A lone phenylalanine, set among glutamines on a helical surface, was the most distinctive residue of this site. It belonged to the target, an OmpH family outer membrane protein from Crocinitomicaceae, and the binder designed against it was a 75-residue minibinder.

Target sequence: MKKLMLILVMAVTTLGAAYGQSSMAHVNTQKVLDTMPSRKNAMTELENFERRAVKELQETQQKLQGDYTKLQQEKASMSPTAYKFEEERLMKKSQEFQTRQQELDEQIQILSQELNAPILKTVQDAVAKVSKTEKVDYVIDESSLLYSGGRDITMLVIKEVLRVEREAAAKATDPK

Starting binder: SEVEKIKKKIEELKKQFEEVSKKVSGPMIEFYKEQIDEALKEAEGGNPPFLLMLLQMFQSALHRFAKYYVDFVLQ

The two are predicted to dock like this:
Amino acid sequence: MKKLMLILVMAVTTLGAAYGQSSMAHVNTQKVLDTMPSRKNAMTELENFERRAVKELQETQQKLQGDYTKLQQEKASMSPTAYKFEEERLMKKSQEFQTRQQELDEQIQILSQELNAPILKTVQDAVAKVSKTEKVDYVIDESSLLYSGGRDITMLVIKEVLRVEREAAAKATDPK
Amino acid sequence: SEVEKIKKKIEELKKQFEEVSKKVSGPMIEFYKEQIDEALKEAEGGNPPFLLMLLQMFQSALHRFAKYYVDFVLQ
């Protein structure tokens, strides 16, 4: 009776210890992101949008600058009334330029957020899939750790992300 | 003078954009850096309404870049 009770207590204690430990791993998220062709493509798309925005703003700013220079050169030969009307017209164009610049900056922010969302989802889904296969309960980003000597699943996550990226690329080129 | 006050504010913003440009890159940040330098040249000509418009543009842009730096994965 007492010996059987001791054996049962040891067995229960051993099982409880095994179930009480959570399996943890870490991932270098930046390294995963750096390997993704879709991230490179997103960075290129954002850069191309920014270059078009800069071209528009440069052209408008140069025209405004020229118009202000011309007005100052002509000031001495203008009536006060004619000068004021032209100055007010240029101030209105300047306000339109400022509004356009703000719109373009906002559109760049929106585009960046839209491009980031599917990239982050791909990484999150890959981490979840690898964690299920590797029987890991919690995954921490390596940047959140003072010490990362534990289980590193970064290369497994990279493999899964690149598999997903290849499948997406194959579907894009597949006939209907 | 009004021109000198605007010029001093643009010079202060130049320093802040230089700090941001150490951490953020791309065509838009380079555009604003170029426009700041052109604005300081225009200040020598004494064109207060145009300089004020540029100052307001730089202040607005700096505020947005400071936010973007914190939130960007692609940066």
């Amino acid at each position: 009776m007492k010996k059987l009770m001791l054996i049962l207590v040891m067995a229960v204690t051993t099982l409880g210890a095994a179930y009480g430990q959570s399996s943890m791993a870490h991932v270098n998220t930046q390294k995963v992101l750096d390997t993704m062709p879709s991230r490179k493509n997103a960075m290129t798309e954002l850069e191309n949008f920014e270059r078009r925005a800069v071209k528009e703003l440069q052209e408008t700013q140069q025209k405004l600058q020229g118009d202000y220079t011309k007005l100052q050169q002509e000031k001495a030969s203008m009536s006060p009334t004619a000068y004021k009307f032209e100055e007010e017209r240029l101030m209105k164009k300047s306000q339109e330029f400022q509004t356009r610049q703000q719109e373009l900056d906002e559109q760049i922010q929106i585009l960046s957020q839209e491009l980031n969302a599917p990239i982050l989802k791909t990484v999150q889904d890959a981490v979840a899939k690898v964690s299920k296969t590797e029987k890991v309960d919690y995954v921490i980003d390596e940047s959140s750790l003072l010490y990362s000597g534990g289980r590193d699943i970064t290369m497994l996550v990279i493999k899964e992300v690149l598999r997903v990226e290849r499948e997406a690329a194959a579907k894009a080129t597949d006939p209907k | 003078s009004e021109v000198e006050k605007i010029k001093k504010k643009i010079e202060e913003l130049k320093k802040q954009f230089e700090e941001v440009s150490k951490k953020v890159s791309g065509p838009m940040i380079e555009f604003y850096k170029e426009q700041i330098d052109e604005a300081l040249k225009e200040a020598e000509g004494g064109n207060p309404p145009f300089l004020l418009m540029l100052l307001q543009m730089f202040q607005s842009a700096l505020h947005r870049f400071a936010k973007y730096y914190v939130d960007f994965v692609l940066q």

Every structure and effect described here came from computational prediction, and none was measured. At the start, the binder's second helix laid P27, M28 and F31 along the target's stretch from E47 to Q58, while its Y32 hydrogen-bonded to the target's Q101 and D105. From the third helix, the binder's M53 and M57 covered that phenylalanine, the target's F97. Each variant carried two binder substitutions and was compared with the running best, initially the starting design.

The F31->Y and P49->E variant was predicted to be a worse binder than the running best. The new tyrosine kept the phenylalanine's contacts with the target's V54, L57 and Q58 and added a hydrogen bond to its Q101. The binder's P49 had only grazed the target's E87, and glutamate found no stable partner. The pose shifted, and the binder's V73 left the target's N116. Neither substitution could be blamed alone.

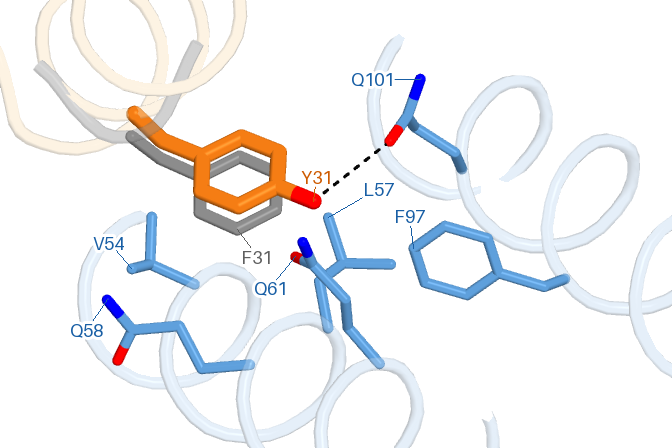
F31->Y near the target's V54, L57, Q58 and Q101, with the old side chain gray, the new one orange and target residues blue. The close-ups each come from a single predicted structure, whose polar contacts are dashed; the text goes by what most predictions agree on, which may be fewer bonds.

What N47->P and F50->Y did, basically, was leave predicted binding as it was. Proline in the binder's loop rested on the target's Y68, which asparagine had merely brushed. Tyrosine at binder position 50 kept the target's Q65 and Y68, and traded contact with its L64 for a hydrogen bond to its Q61. The starting design remained the running best.

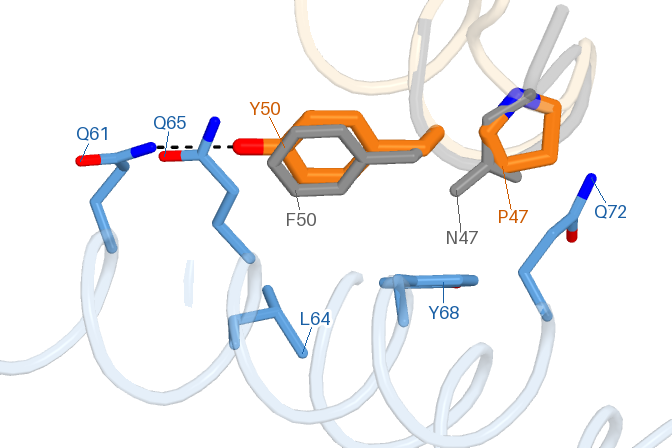
F50->Y and N47->P beside the target's Q61, L64, Q65 and Y68.

Modelled binding under P49->E and M57->F was impaired. The glutamate again lacked a partner. The binder's M57 had touched the target's F97 and Q101, whereas phenylalanine lay against Q98 and Q101, and the binder's F50 lost the target's Y68. Two unsuccessful variants now shared P49->E, which cast suspicion on it without isolating it.

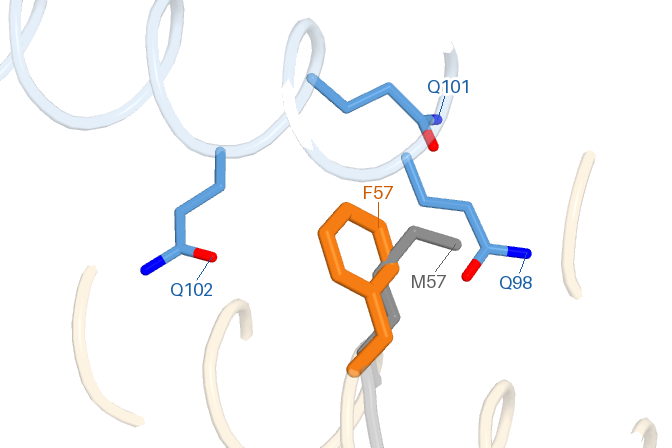
M57->F near the target's Q98, Q101 and Q102, with the old binder laid onto the new pose.

For the M28->E and Q56->V variant, the predicted affinity declined steeply. The binder could no longer be placed reliably, so only the old contacts offered clues. Its M28 had nestled against the target's E50, V54, L57 and I108, and its Q56 had hydrogen-bonded to the target's Q98. Valine could not make that bond, and glutamate would have put a negative charge in a largely hydrophobic patch beside another glutamate.

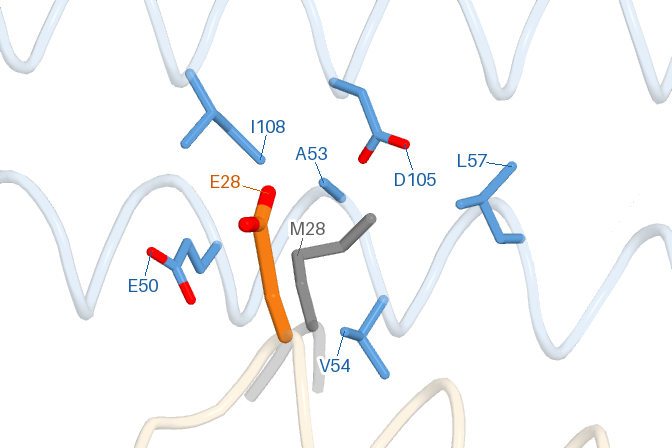
M28->E among the target's E50, V54, L57 and I108, with the variant laid onto the earlier design's pose.

Under F31->Y and R64->G, interaction with the target was predicted to be favoured. The tyrosine retained the ring's packing, this time hydrogen-bonding to the target's Q61. Glycine gave up the arginine's salt bridge with the target's D105 and made a backbone hydrogen bond to its Q109. Removing a long side chain may have let the helix settle closer, though the credit could not be divided. Both substitutions were carried forward.

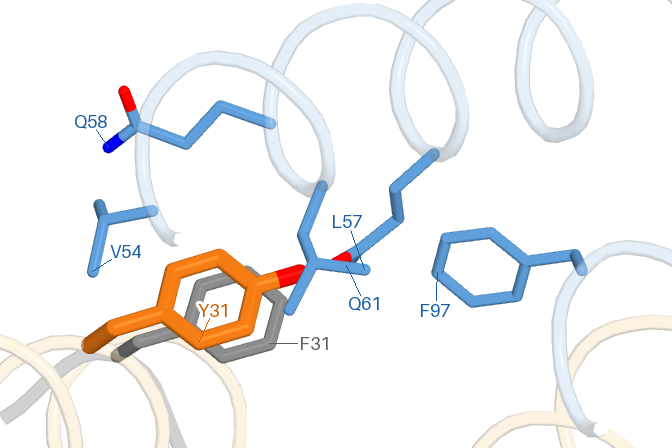
F31->Y beside the target's V54, L57, Q58 and Q61.

Judged against this new running best, the modelled hold of the Y32->G and F72->L variant was far looser. No dependable pose emerged. The binder's Y32 had hydrogen-bonded to the target's Q101 and D105, and its F72 had leaned on the target's N116. Glycine removed the side chain behind both bonds and also tends to weaken helices, making it the likelier culprit.

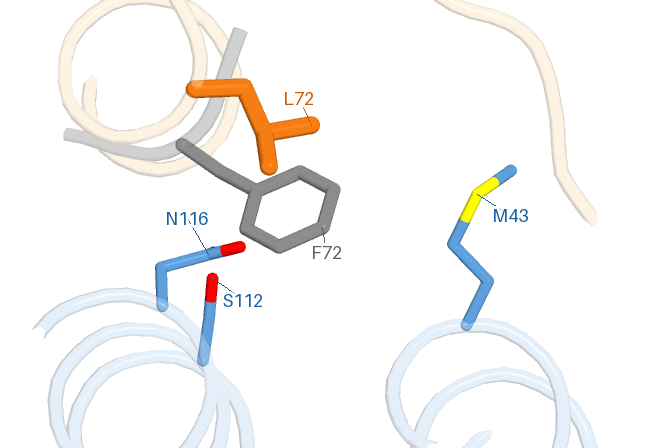
F72->L near the target's M43, S112 and N116.

The P27->S and P49->A variant was predicted to bind about as well as the running best. Serine stayed against the target's E50 and R51 and hydrogen-bonded to its E47, which proline had simply touched. At binder position 49, alanine only skimmed the target's Y68, where proline had packed. New polar bonds may have offset lost packing, and neither substitution was kept.

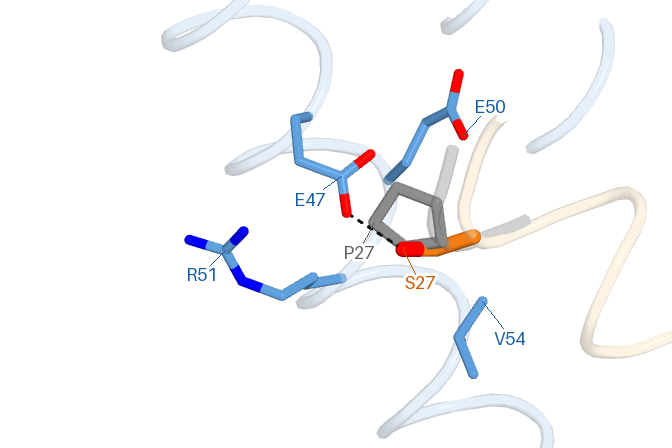
P27->S beside the target's E47, E50 and R51.

What M28->E and N47->S did was sharply reduce predicted binding. The binder's position again became uncertain. Its N47 had only lightly contacted the target's Y68, T69 and Q72, whereas its M28 had filled the patch formed by the target's V54, L57 and I108. Two collapses with different companion substitutions strongly suggested that this patch could not accommodate glutamate.

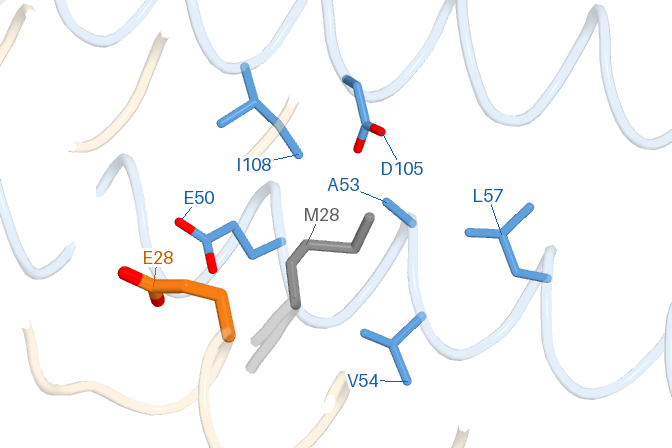
M28->E facing the target's E50, V54, L57 and I108, with the variant laid onto the earlier design's pose.

Computed binding under F50->Y and L74->F was improved. The tyrosine remained on the target's Q65 and Y68 but left its L64, which the binder's M53 picked up. The binder's N47 gained packing and a hydrogen bond with the target's Q72. Near the binder's end, L74 had by now no stable contact, and phenylalanine only grazed the target's L120. The substituted residues' own contacts thus explained little, and the gain may have come from the surrounding adjustments. This variant became the running best.

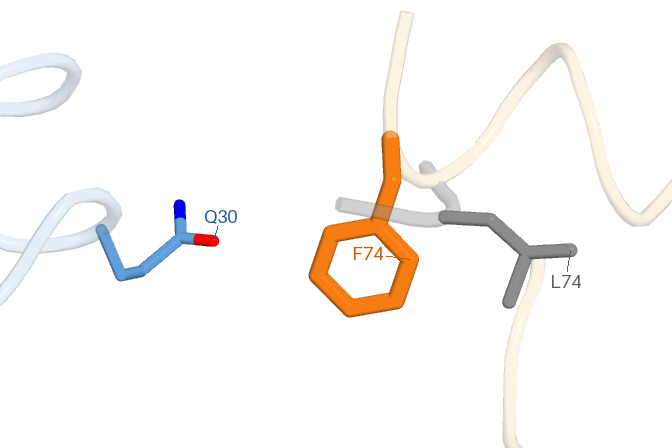
L74->F near the target's Q30.

For the Y32->N and Y50->H variant, the predicted affinity fell a long way. Asparagine kept a hydrogen bond to the target's D105 but lost the bond to its Q101 and the tyrosine's packing on both. Histidine left the target's Q65 and Y68, and the binder's N47 lost the target's Q72. Smaller polar side chains apparently could not replace the reach and surface of these two tyrosines, though either loss might have dominated.

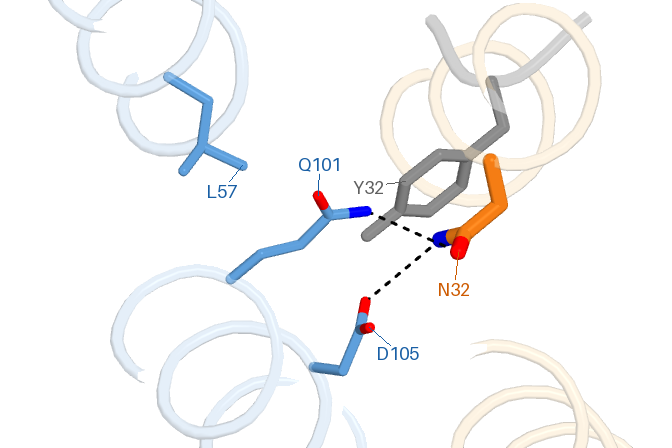
Y32->N beside the target's L57, Q101 and D105.

Under Y50->T and S60->Q, the modelled interaction was strongly disfavoured. Glutamine preserved the serine's hydrogen bond to the target's Q102, but threonine held no lasting contact where tyrosine had covered the target's Q65 and Y68. Contacts with the target's Q61 and Q72 also disappeared. Together with the histidine result, this suggested that binder position 50 needed a large aromatic ring.

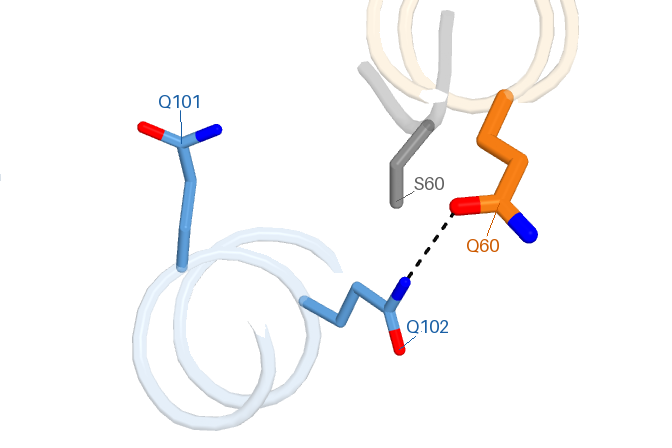
S60->Q near the target's Q101 and Q102.

The predicted hold of the Y31->F and E42->D variant was neither firmer nor looser than that of the running best. Phenylalanine kept the packing on the target's V54, L57 and Q58 without the hydrogen bond to its Q61. Aspartate, one carbon shorter than glutamate, lost the bond to the target's Q65. Both bonds seemed dispensable, implying that the ring mattered more than the hydroxyl at binder position 31. The running best was retained.

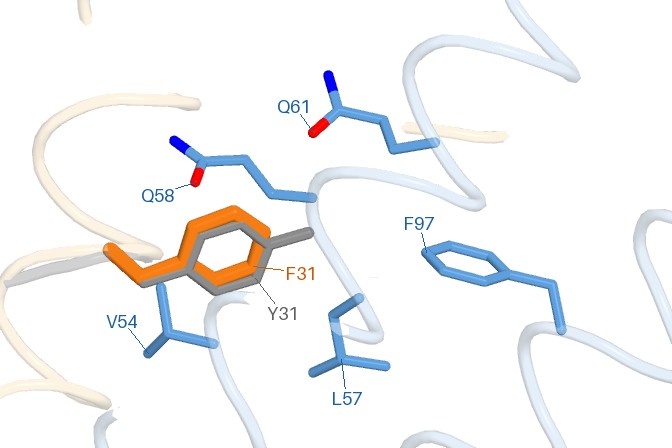
Y31->F against the target's V54, L57, Q58 and Q61.

The P49->V and A61->N variant was predicted to be a far worse binder. Valine touched the target's Y68 as proline had, and asparagine gained a hydrogen bond to the target's Q101, which alanine had scarcely reached. Elsewhere, however, the binder's Q35, N47 and Y50 lost their packing on the target's Q61, Q72 and Y68, respectively. Extra bulk at binder position 61, or an altered helix start without proline, may have unseated them.

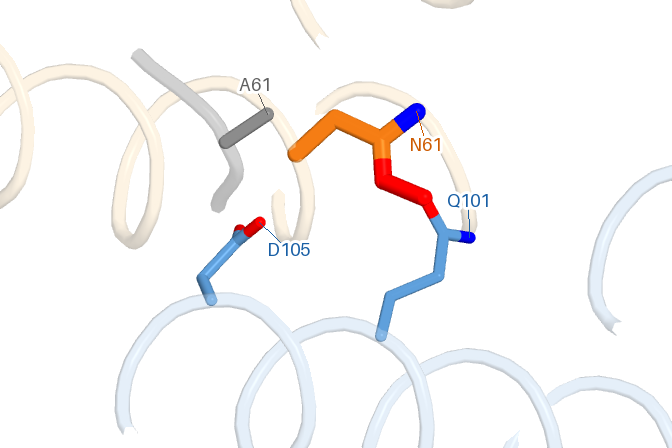
A61->N beside the target's Q101 and D105.

What E42->N and Q56->K did was leave computed binding essentially unchanged. Asparagine lost the glutamate's hydrogen bond to the target's Q65, and lysine lay against the target's Q98 where glutamine had hydrogen-bonded. Neither was adopted, but this tolerance further suggested that M28->E had caused the earlier collapse alongside Q56->V.

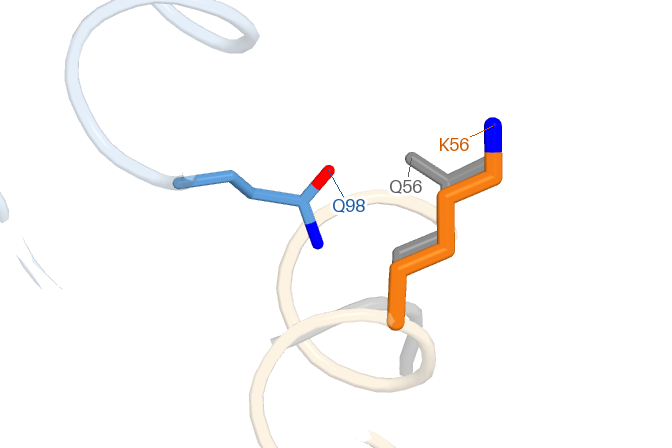
Q56->K next to the target's Q98.

Predicted binding under Y68->K and F72->M was preserved. The binder's Y68 had rested on the target's Q109, and lysine found no consistent partner. Methionine touched the target's T29 in place of the phenylalanine's contacts with its L46 and S112. This end of the binder appeared adaptable, which pointed again to Y32->G in the variant that had also changed F72. The running best stood.

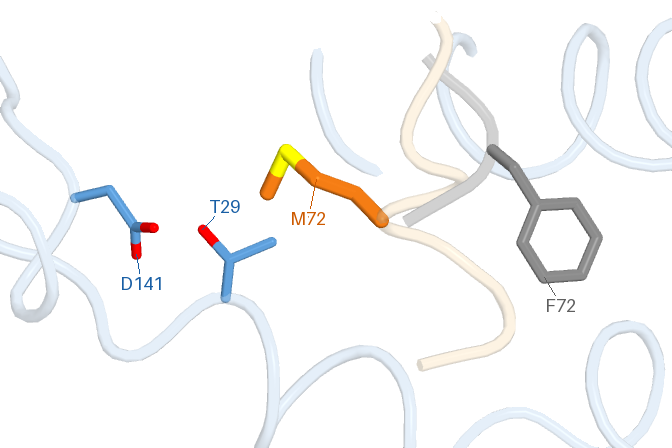
F72->M near the target's T29 and D141, with the old binder laid onto the new pose.

For the Q35->L and M57->F variant, the predicted affinity improved. Leucine packed on the target's Q61 without the glutamine's hydrogen bond. Phenylalanine kept the methionine's contacts with both the target's F97 and Q101, having missed F97 when paired with P49->E in the starting design. An aromatic pairing plausibly helped here, though neither substitution was isolated. The binder's S60 gained a hydrogen bond to the target's Q101, and its Y31 bonded to the backbone of the target's L57 instead of to Q61. Both substitutions were kept.

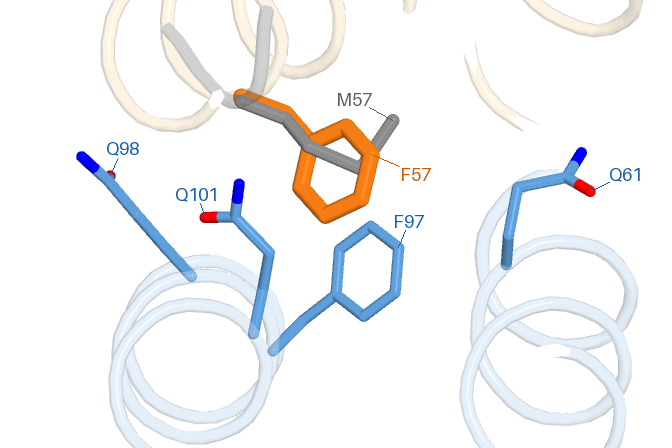
M57->F beside the target's F97, Q98 and Q101.

That variant was the best overall, with a confidently modelled interface and far better predicted binding than the start. It carried F31->Y, Q35->L, F50->Y, M57->F, R64->G and L74->F.

Final binder: SEVEKIKKKIEELKKQFEEVSKKVSGPMIEYYKELIDEALKEAEGGNPPYLLMLLQFFQSALHGFAKYYVDFVFQ

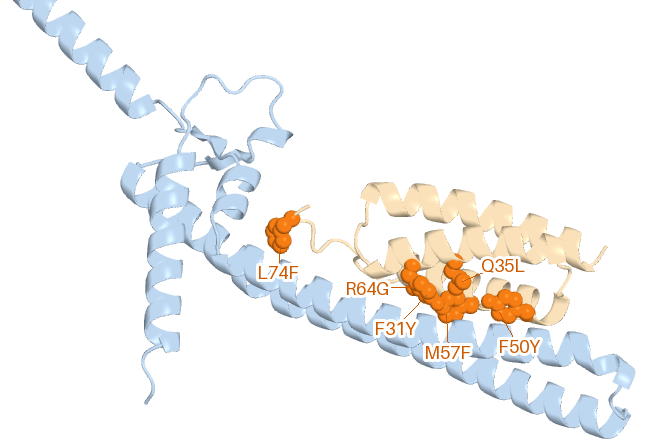
The final complex, with the target pale blue, the binder pale orange and side chains that differ from the start as orange spheres.

For this target, the predictions favoured a hydrophobic side chain such as methionine at binder position 28, against the target's V54, L57 and I108, with an aromatic ring beside it at 31. They favoured tyrosine at binder position 32, bridging the target's Q101 and D105, and tyrosine or phenylalanine at 50, over the target's Q65 and Y68. The best design also covered the target's F97 with M53 and F57, and its Q61 with L35. Binder positions 27, 42, 56, 68 and 72 tolerated change, and the salt bridge from 64 was expendable. With the caution that substitutions always came in pairs, the predictions argued against glutamate at binder positions 28 and 49, against smaller side chains at 32 and 50, and against combining valine at 49 with asparagine at 61. Throughout, they favoured keeping the main packing contacts over collecting additional hydrogen bonds.